# Side-chain replacements in a minibinder against a Microbulbifer antitoxin-domain protein

The target is an antitoxin Xre/MbcA/ParS-like toxin-binding domain-containing protein from Microbulbifer.

Target sequence: MHKIQVDPEHALAEGFFGAAAALGLGNTELMAVLGLSRSSLGRLKQGGTIDPCSKTGEIAMLVIRIYRSLVPLNGGDTANIRHFMQTYNHHLGGRPLELIQRIDGLARTCNYLDAIRGAA

Starting minibinder: SADARQDKVQTAILKVFLVELSELVEENGAESEEQEELMDMLSDIDRMARRGSSYEDLLASAKKVVRRARKFLPDDKVDDLEAKYLGNQ

Structure prediction before any mutation:
């Protein structure tokens, strides 16, 4: 066996949409988070691939990172994860679901969760 | 279920890690027995993933290949990949 057969673009897309669903991101949030039009999001969902080296791929990895940080804090309970995303957070100065729709809020949310976990 | 979703998401990202680490191995290892060993280890993990092994089993195997890779690949590049895709835990 002499080369990897897994397709990373399909894998990233699968991971991203799985994480996004757990975080409670609907189409409106996905469009804003990824910076995509409705038609571009539709093609992304139909094509089932995200290039890990693209800007979309970098954003997708940050969203996945948020999900992964919340899993151990919430015991993997989807309701608690969505509650965190939807609830005003005084440390962040906003609701994470809204904050991540801008790149600066996405980065701040990732950094906040890393700090809580002591992952620095 | 919540556990199944977590496993699926984490497994998907580990698959991306496998590909990126394999590319790093190929870039930094010319025709060495150690490059072949690393590629064989990665190929085994790829097979485990395609057969539906749990994330826990895949991660344990991935950590072994990372430990082996650090003997031959730049530590900073391996650290970056591990942190990006597997986390620091």
């Amino acid at each position: 066996m002499h080369k990897i057969q897994v397709d990373p673009e399909h894998a990233l897309a699968e991971g991203f949409f799985g994480a996004a669903a757990a975080l409670g991101l609907g189409n409106t949030e996905l469009m804003a988070v990824l910076g995509l039009s409705r038609s571009s999001l539709g093609r992304l969902k139909q094509g089932g691939t995200i290039d890990p080296c693209s800007k979309t791929g970098e954003i997708a990895m940050l969203v996945i990172r948020i999900y992964r940080s919340l899993v151990p804090l919430n015991g993997g309970d989807t309701a608690n994860i969505r509650h965190f995303m939807q609830t005003y957070n005084h440390h962040l100065g906003g609701r994470p679901l809204e904050l991540i729709q801008r790149i600066d809020g996405l980065a701040r949310t990732c950094n906040y969760l890393d700090a809580i976990r002591g992952a620095a | 279920s919540a556990d199944a979703r977590q496993d699926k998401v984490q497994t998907a990202i580990l698959k991306v890690f496998l590909v990126e680490l394999s590319e790093l191995v190929e870039e930094n290892g010319a025709e060495s027995e150690e490059q072949e060993e690393l590629m064989d280890m990665l190929s085994d993990i790829d097979r485990m993933a395609r057969r539906g092994s749990s994330y826990e089993d895949l991660l344990a195997s991935a950590k072994k290949v990372v430990r082996r890779a650090r003997k031959f690949l730049p530590d900073d590049k391996v650290d970056d990949l591990e942190a990006k895709y597997l986390g620091n835990q």

All structures and outcomes here come from computed predictions rather than measurements.

## Around the target's Glu14 and Arg68

Q: What does K8I do to the binder's predicted affinity?

A: Nothing meaningful, so the starting design remains the running best. In the binder's first helix, Lys8 only grazes the target's Glu14, while isoleucine packs against it. A hydrocarbon side chain probably has little to gain beside a charged one.

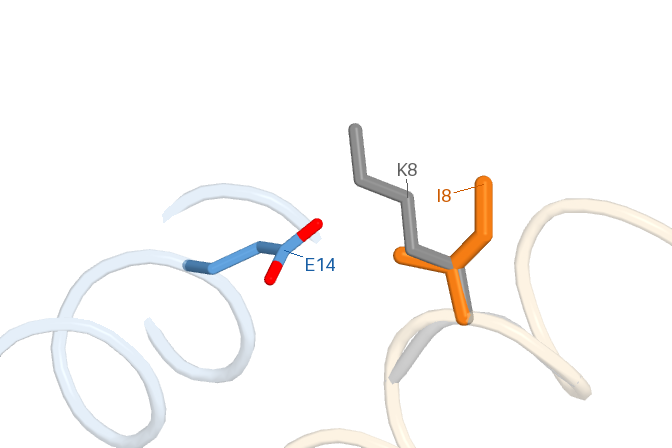
K8I beside the target's Glu14, with the old side chain gray, the new one orange and target residues blue. Dashes in these pictures mark polar contacts in a single prediction; the discussion ignores those that don't recur across predictions.

Q: Could Y55W, in the third helix, boost predicted binding?

A: No, it likely reduces it and is dropped. Tyr55 brushes the target's Arg68, but tryptophan finds no lasting contact. The binder's Asp46 and Arg50 also loosen their hold on target Val6 and Gln5, so the larger ring may act indirectly.

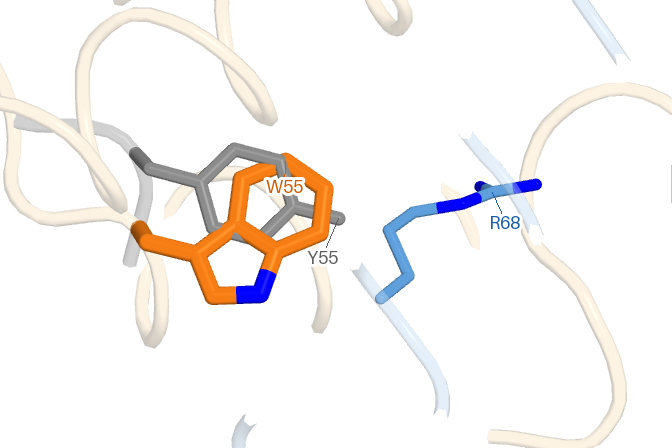
Y55W with the target's Arg68.

Q: Is V16Y with L86D a good or bad idea for binding?

A: Bad: predicted binding drops, and both are discarded. Val16, in the first helix, nestles among the target's Pro8, Ala11, Leu12 and Pro52. Tyrosine trades Ala11 for Met61, and the pose shifts. In the fourth helix, position 86 loses its backbone hydrogen bond to target Arg68. Either replacement could be responsible.

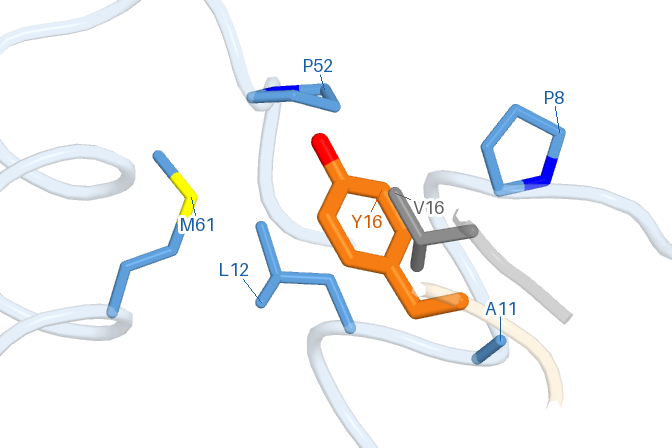
V16Y among the target's Pro8, Ala11, Leu12, Pro52 and Met61.

Q: If I introduce Q10N, does predicted binding go down?

A: No, it goes up, and this becomes the running best. Gln10, in the first helix, has no stable partner, whereas asparagine hydrogen-bonds to the target's Arg68. Being one carbon shorter and less flexible probably helps hold the amide in place.

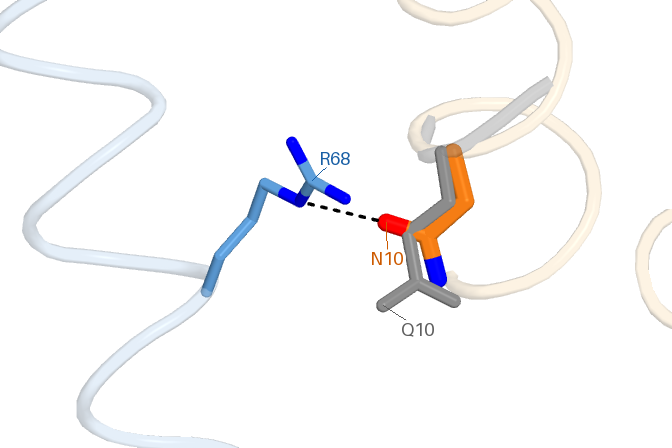
Q10N with the target's Arg68.

## The target's N-terminal segment and nearby surface

Q: Does the S43E variant bind more tightly or more loosely than the running best?

A: Neither; it is predicted to bind about as well, so Ser43 stays. This second-helix serine skims the target's His2 and Ile4. Glutamate packs against His2 and hydrogen-bonds to it and to the Lys3 backbone. Bonds to a possibly mobile chain end may barely repay the water they displace.

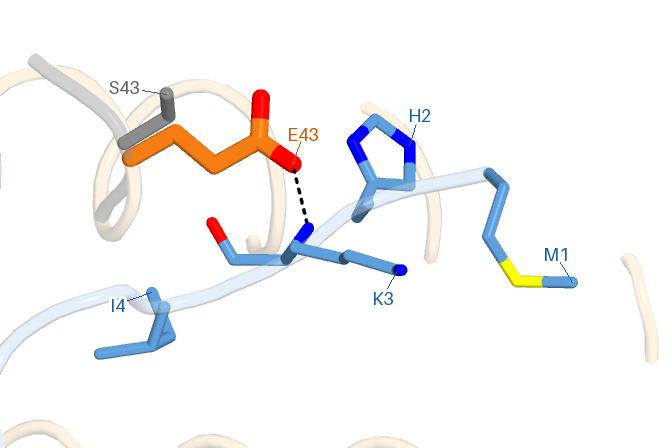
S43E beside the target's Met1, His2, Lys3 and Ile4.

Q: Would K15W count as an affinity-maturing replacement?

A: No, it sharply erodes predicted affinity and is rejected. Lys15, in the first helix, lies against the target's Val6 and Ala11. Tryptophan meets Met61 and Ile64 instead, in a shifted pose where binder Val9 leaves target Gly18 and Ala19. The rigid ring seemingly cannot fit where a flexible lysine does.

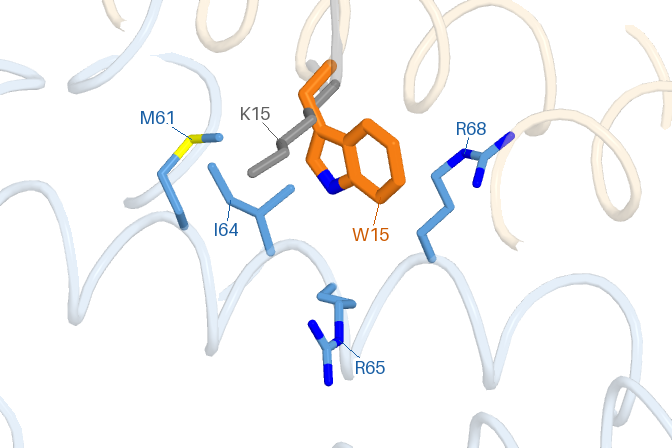
K15W with the target's Met61, Ile64, Arg65 and Arg68, the old binder overlaid on the new pose.

Q: What does L42Y do to predicted affinity?

A: It lowers it greatly, so Leu42 stays. This second-helix leucine hardly reaches the target's Ile4. Tyrosine packs there, but binder Asp46 loses Ile4, and binder Ala12 and Lys15 lose target Ala11. Although other contacts form, the ring may be displacing better-fitting neighbors.

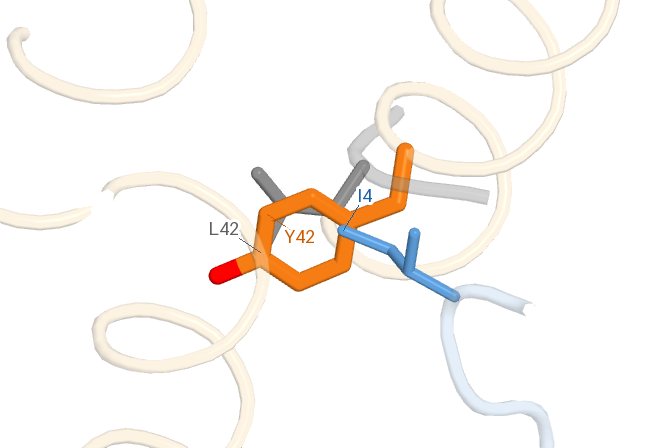
L42Y against the target's Ile4.

Q: Could D46N with L86D boost predicted binding?

A: No, it likely reduces it steeply, and neither is kept. Asp46, in the second helix, hydrogen-bonds to the backbone of the target's Gln5 and Val6. Asparagine merely packs on Ile4 and Val6, while the binder's new Asp86 forms a salt bridge with target Arg68. A carboxylate suits backbone NH groups, making its loss a plausible cause, though this round cannot separate the replacements.

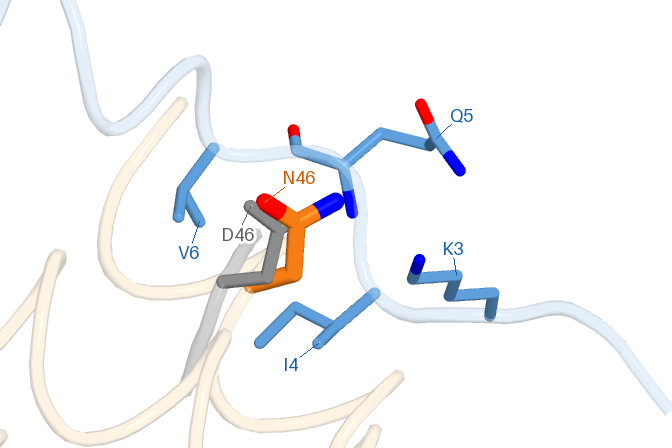
D46N beside the target's Lys3, Ile4, Gln5 and Val6.

## Along the binder's first helix and tail

Q: N10Q with S22A: good or bad for binding?

A: Bad; predicted binding falls, and the running best stands. Restoring glutamine removes the hydrogen bond to the target's Arg68, while position 22 only grazes target Ile4 as either serine or alanine. Given the earlier Q10N result, the reversal is the likelier cause.

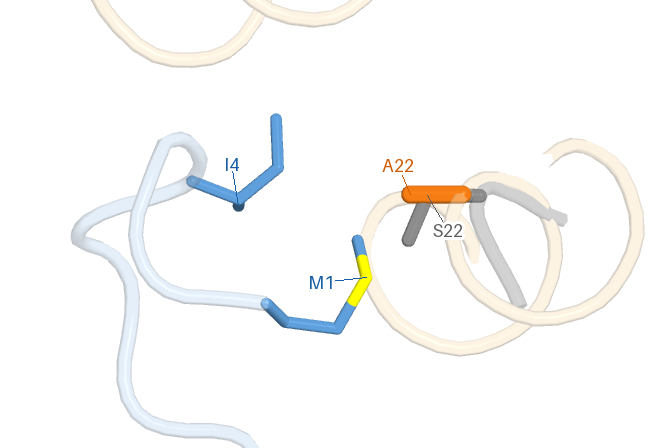
S22A near the target's Met1 and Ile4.

Q: If I introduce V19A and L86K, does predicted binding go down?

A: Yes, by a lot, so both are dropped. Alanine still touches the target's Pro8, as Val19 does, but binder Val16 loses target Ala11 and Leu12. Lysine gives up Leu86's faint contact with target Arg68. Thinner hydrophobic packing or repulsion between positive charges could each contribute.

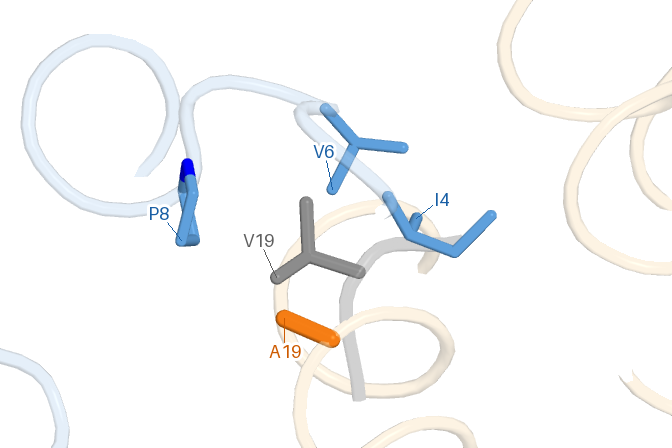
V19A with the target's Ile4, Val6 and Pro8.

Q: Does V16F with Y85E bind more tightly or more loosely than the running best?

A: Far more loosely in the prediction, and neither is kept. Like tyrosine at position 16, phenylalanine exchanges the target's Ala11 for Met61. In the fourth helix, glutamate keeps Tyr85's backbone hydrogen bond to target Arg68 but loses its packing on Met61. Both aromatics at 16 accompany declines, which suggests crowding, though neither is tested alone.

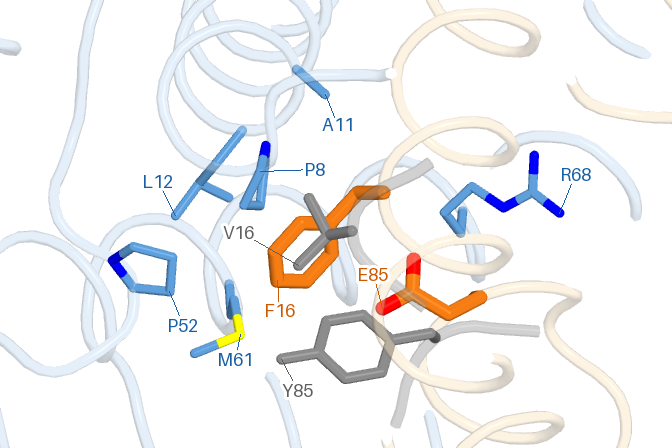
V16F and Y85E with the target's Pro8, Ala11, Leu12, Pro52, Met61 and Arg68.

Q: Would L18Q with E26V mature affinity?

A: No, predicted affinity erodes badly, and the pair is rejected. Leu18 has no steady target contact, and Glu26 brushes the target's Met1. The variant docks differently, with Gln18 grazing target Arg68 and Val26 on Gly76. These contacts do not explain why the binder moves.

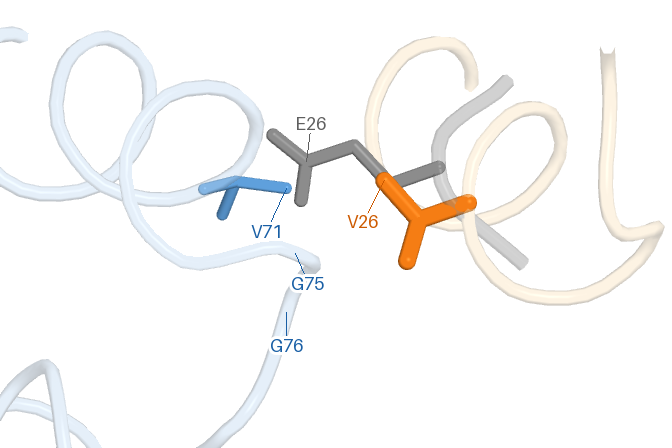
E26V with the target's Val71, Gly75 and Gly76, the old binder overlaid on the new pose.

Q: What does Q6M do to predicted affinity?

A: Affinity holds steady in the model, so Gln6 stays. Methionine keeps glutamine's packing on the target's Val71 and adds packing and a backbone hydrogen bond to Tyr67. That bond also appears in variants retaining glutamine, so it needs no methionine.

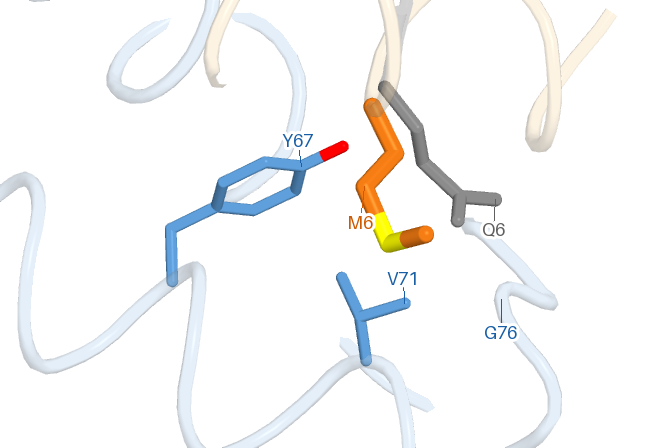
Q6M with the target's Tyr67, Val71 and Gly76.

Q: Could R5M with I13Y boost predicted binding?

A: No, it likely reduces it severely, and both are discarded. Position 5 moves from the target's Ala22 to Gly18. Tyrosine retains Ile13's packing on target Met61 and Ile64, reaches Arg68 and hydrogen-bonds to the Met61 backbone, yet binder Val16 loses target Ala11. The ring may be too bulky, but its effect is not isolated.

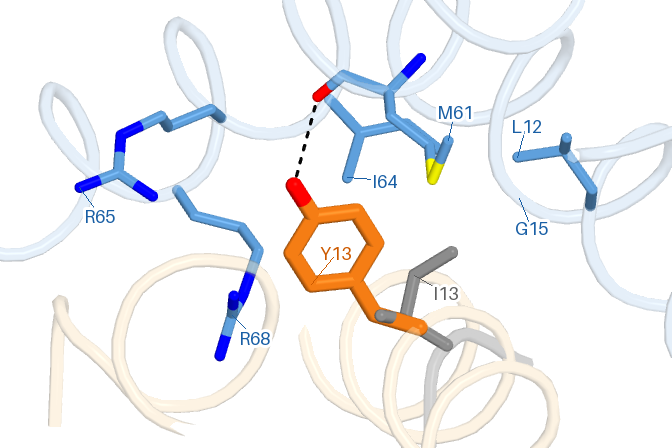
I13Y among the target's Leu12, Gly15, Met61, Ile64, Arg65 and Arg68.

Q: Is Q89M a good or bad idea for binding?

A: Neither, really: predicted binding stays level, and Gln89 is retained. This last binder residue has no settled contact, while methionine packs on the target's Arg68. A contact from a loose tail probably contributes little.

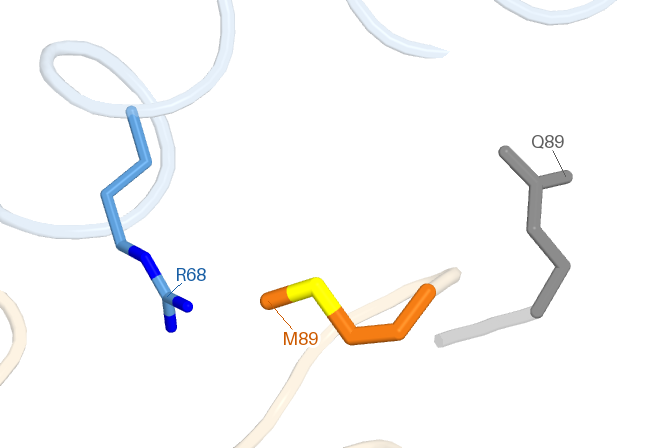
Q89M with the target's Arg68, the old binder overlaid on the new pose.

Q: If I introduce R5T and A12N, does predicted binding go down?

A: No, it rises, and both join Q10N in the running best. Arg5 packs on the target's Ala22, while threonine only skims Gly18, Ala22 and Tyr67. Asn12 packs on target Ala11 and Glu14, just as Ala12 does. The contacts do not explain the gain, and neither replacement can be credited alone.

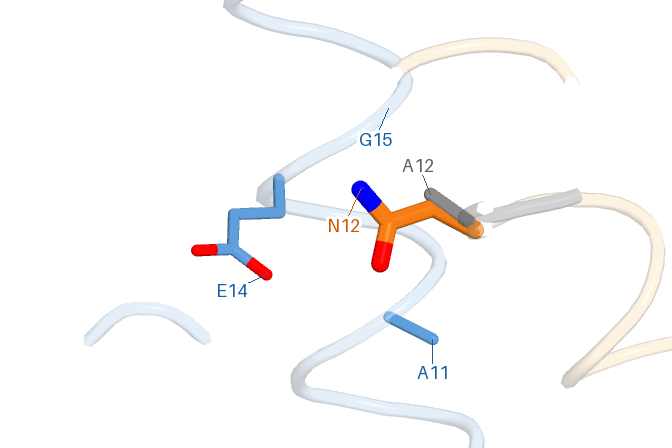
A12N beside the target's Ala11, Glu14 and Gly15.

Q: Does the L18I variant bind more tightly or more loosely than the running best?

A: Neither; it is predicted to bind about as well, so Leu18 stays. Isoleucine reaches the target's Val6, where leucine has no lasting contact, and binder Asp40 meets target His2. These additions appear too peripheral to matter.

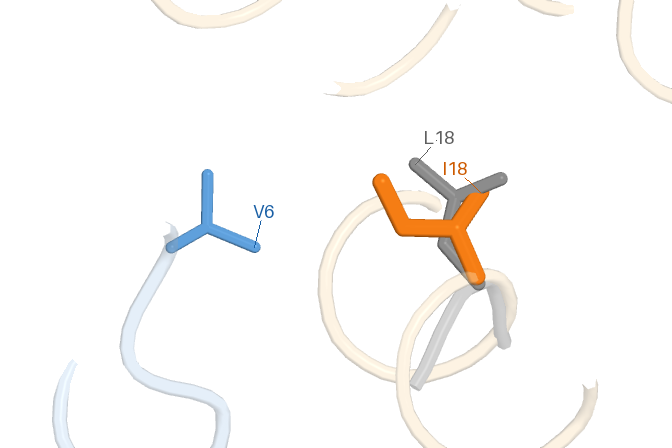
L18I beside the target's Val6.

## The interface as a whole

The best design overall carries R5T, Q10N and A12N. It is predicted to bind far better than the starting design, with a confidently modelled interface.

Final minibinder: SADATQDKVNTNILKVFLVELSELVEENGAESEEQEELMDMLSDIDRMARRGSSYEDLLASAKKVVRRARKFLPDDKVDDLEAKYLGNQ

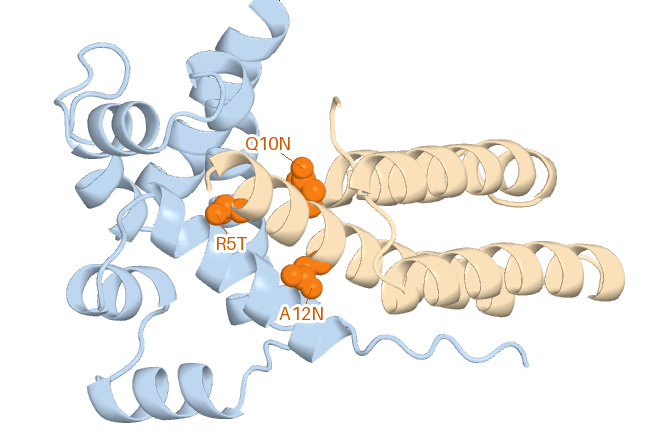
The final complex, with the target pale blue, the binder pale orange and side chains that differ from the start as orange spheres.

The predictions favor compact hydrophobic side chains along the binder's first helix: Val9 against target Gly18, Ala19 and Tyr67; Ile13 against Met61 and Ile64; Val16 among Pro8, Ala11, Leu12 and Pro52; and Val19 against Ile4 and Pro8. The binder's slender Lys15 covers target Val6 and Ala11, while its Lys84 and Tyr85 pack on Met61.

Among polar groups, they favor a short amide at binder position 10 for target Arg68 and, less certainly, a carboxylate at 46 for the backbone of target Gln5 and Val6. Binder Thr5 and Asn12 are supported only as a pair.

They disfavor larger aromatic rings at binder positions 15, 42 and 55, and possibly at 13 and 16, where these are tested only alongside other replacements. Extra contacts from positions 6, 8, 18, 43 and 89 bring no clear predicted gain, so the models favor preserving the existing fit over simply touching more of the target.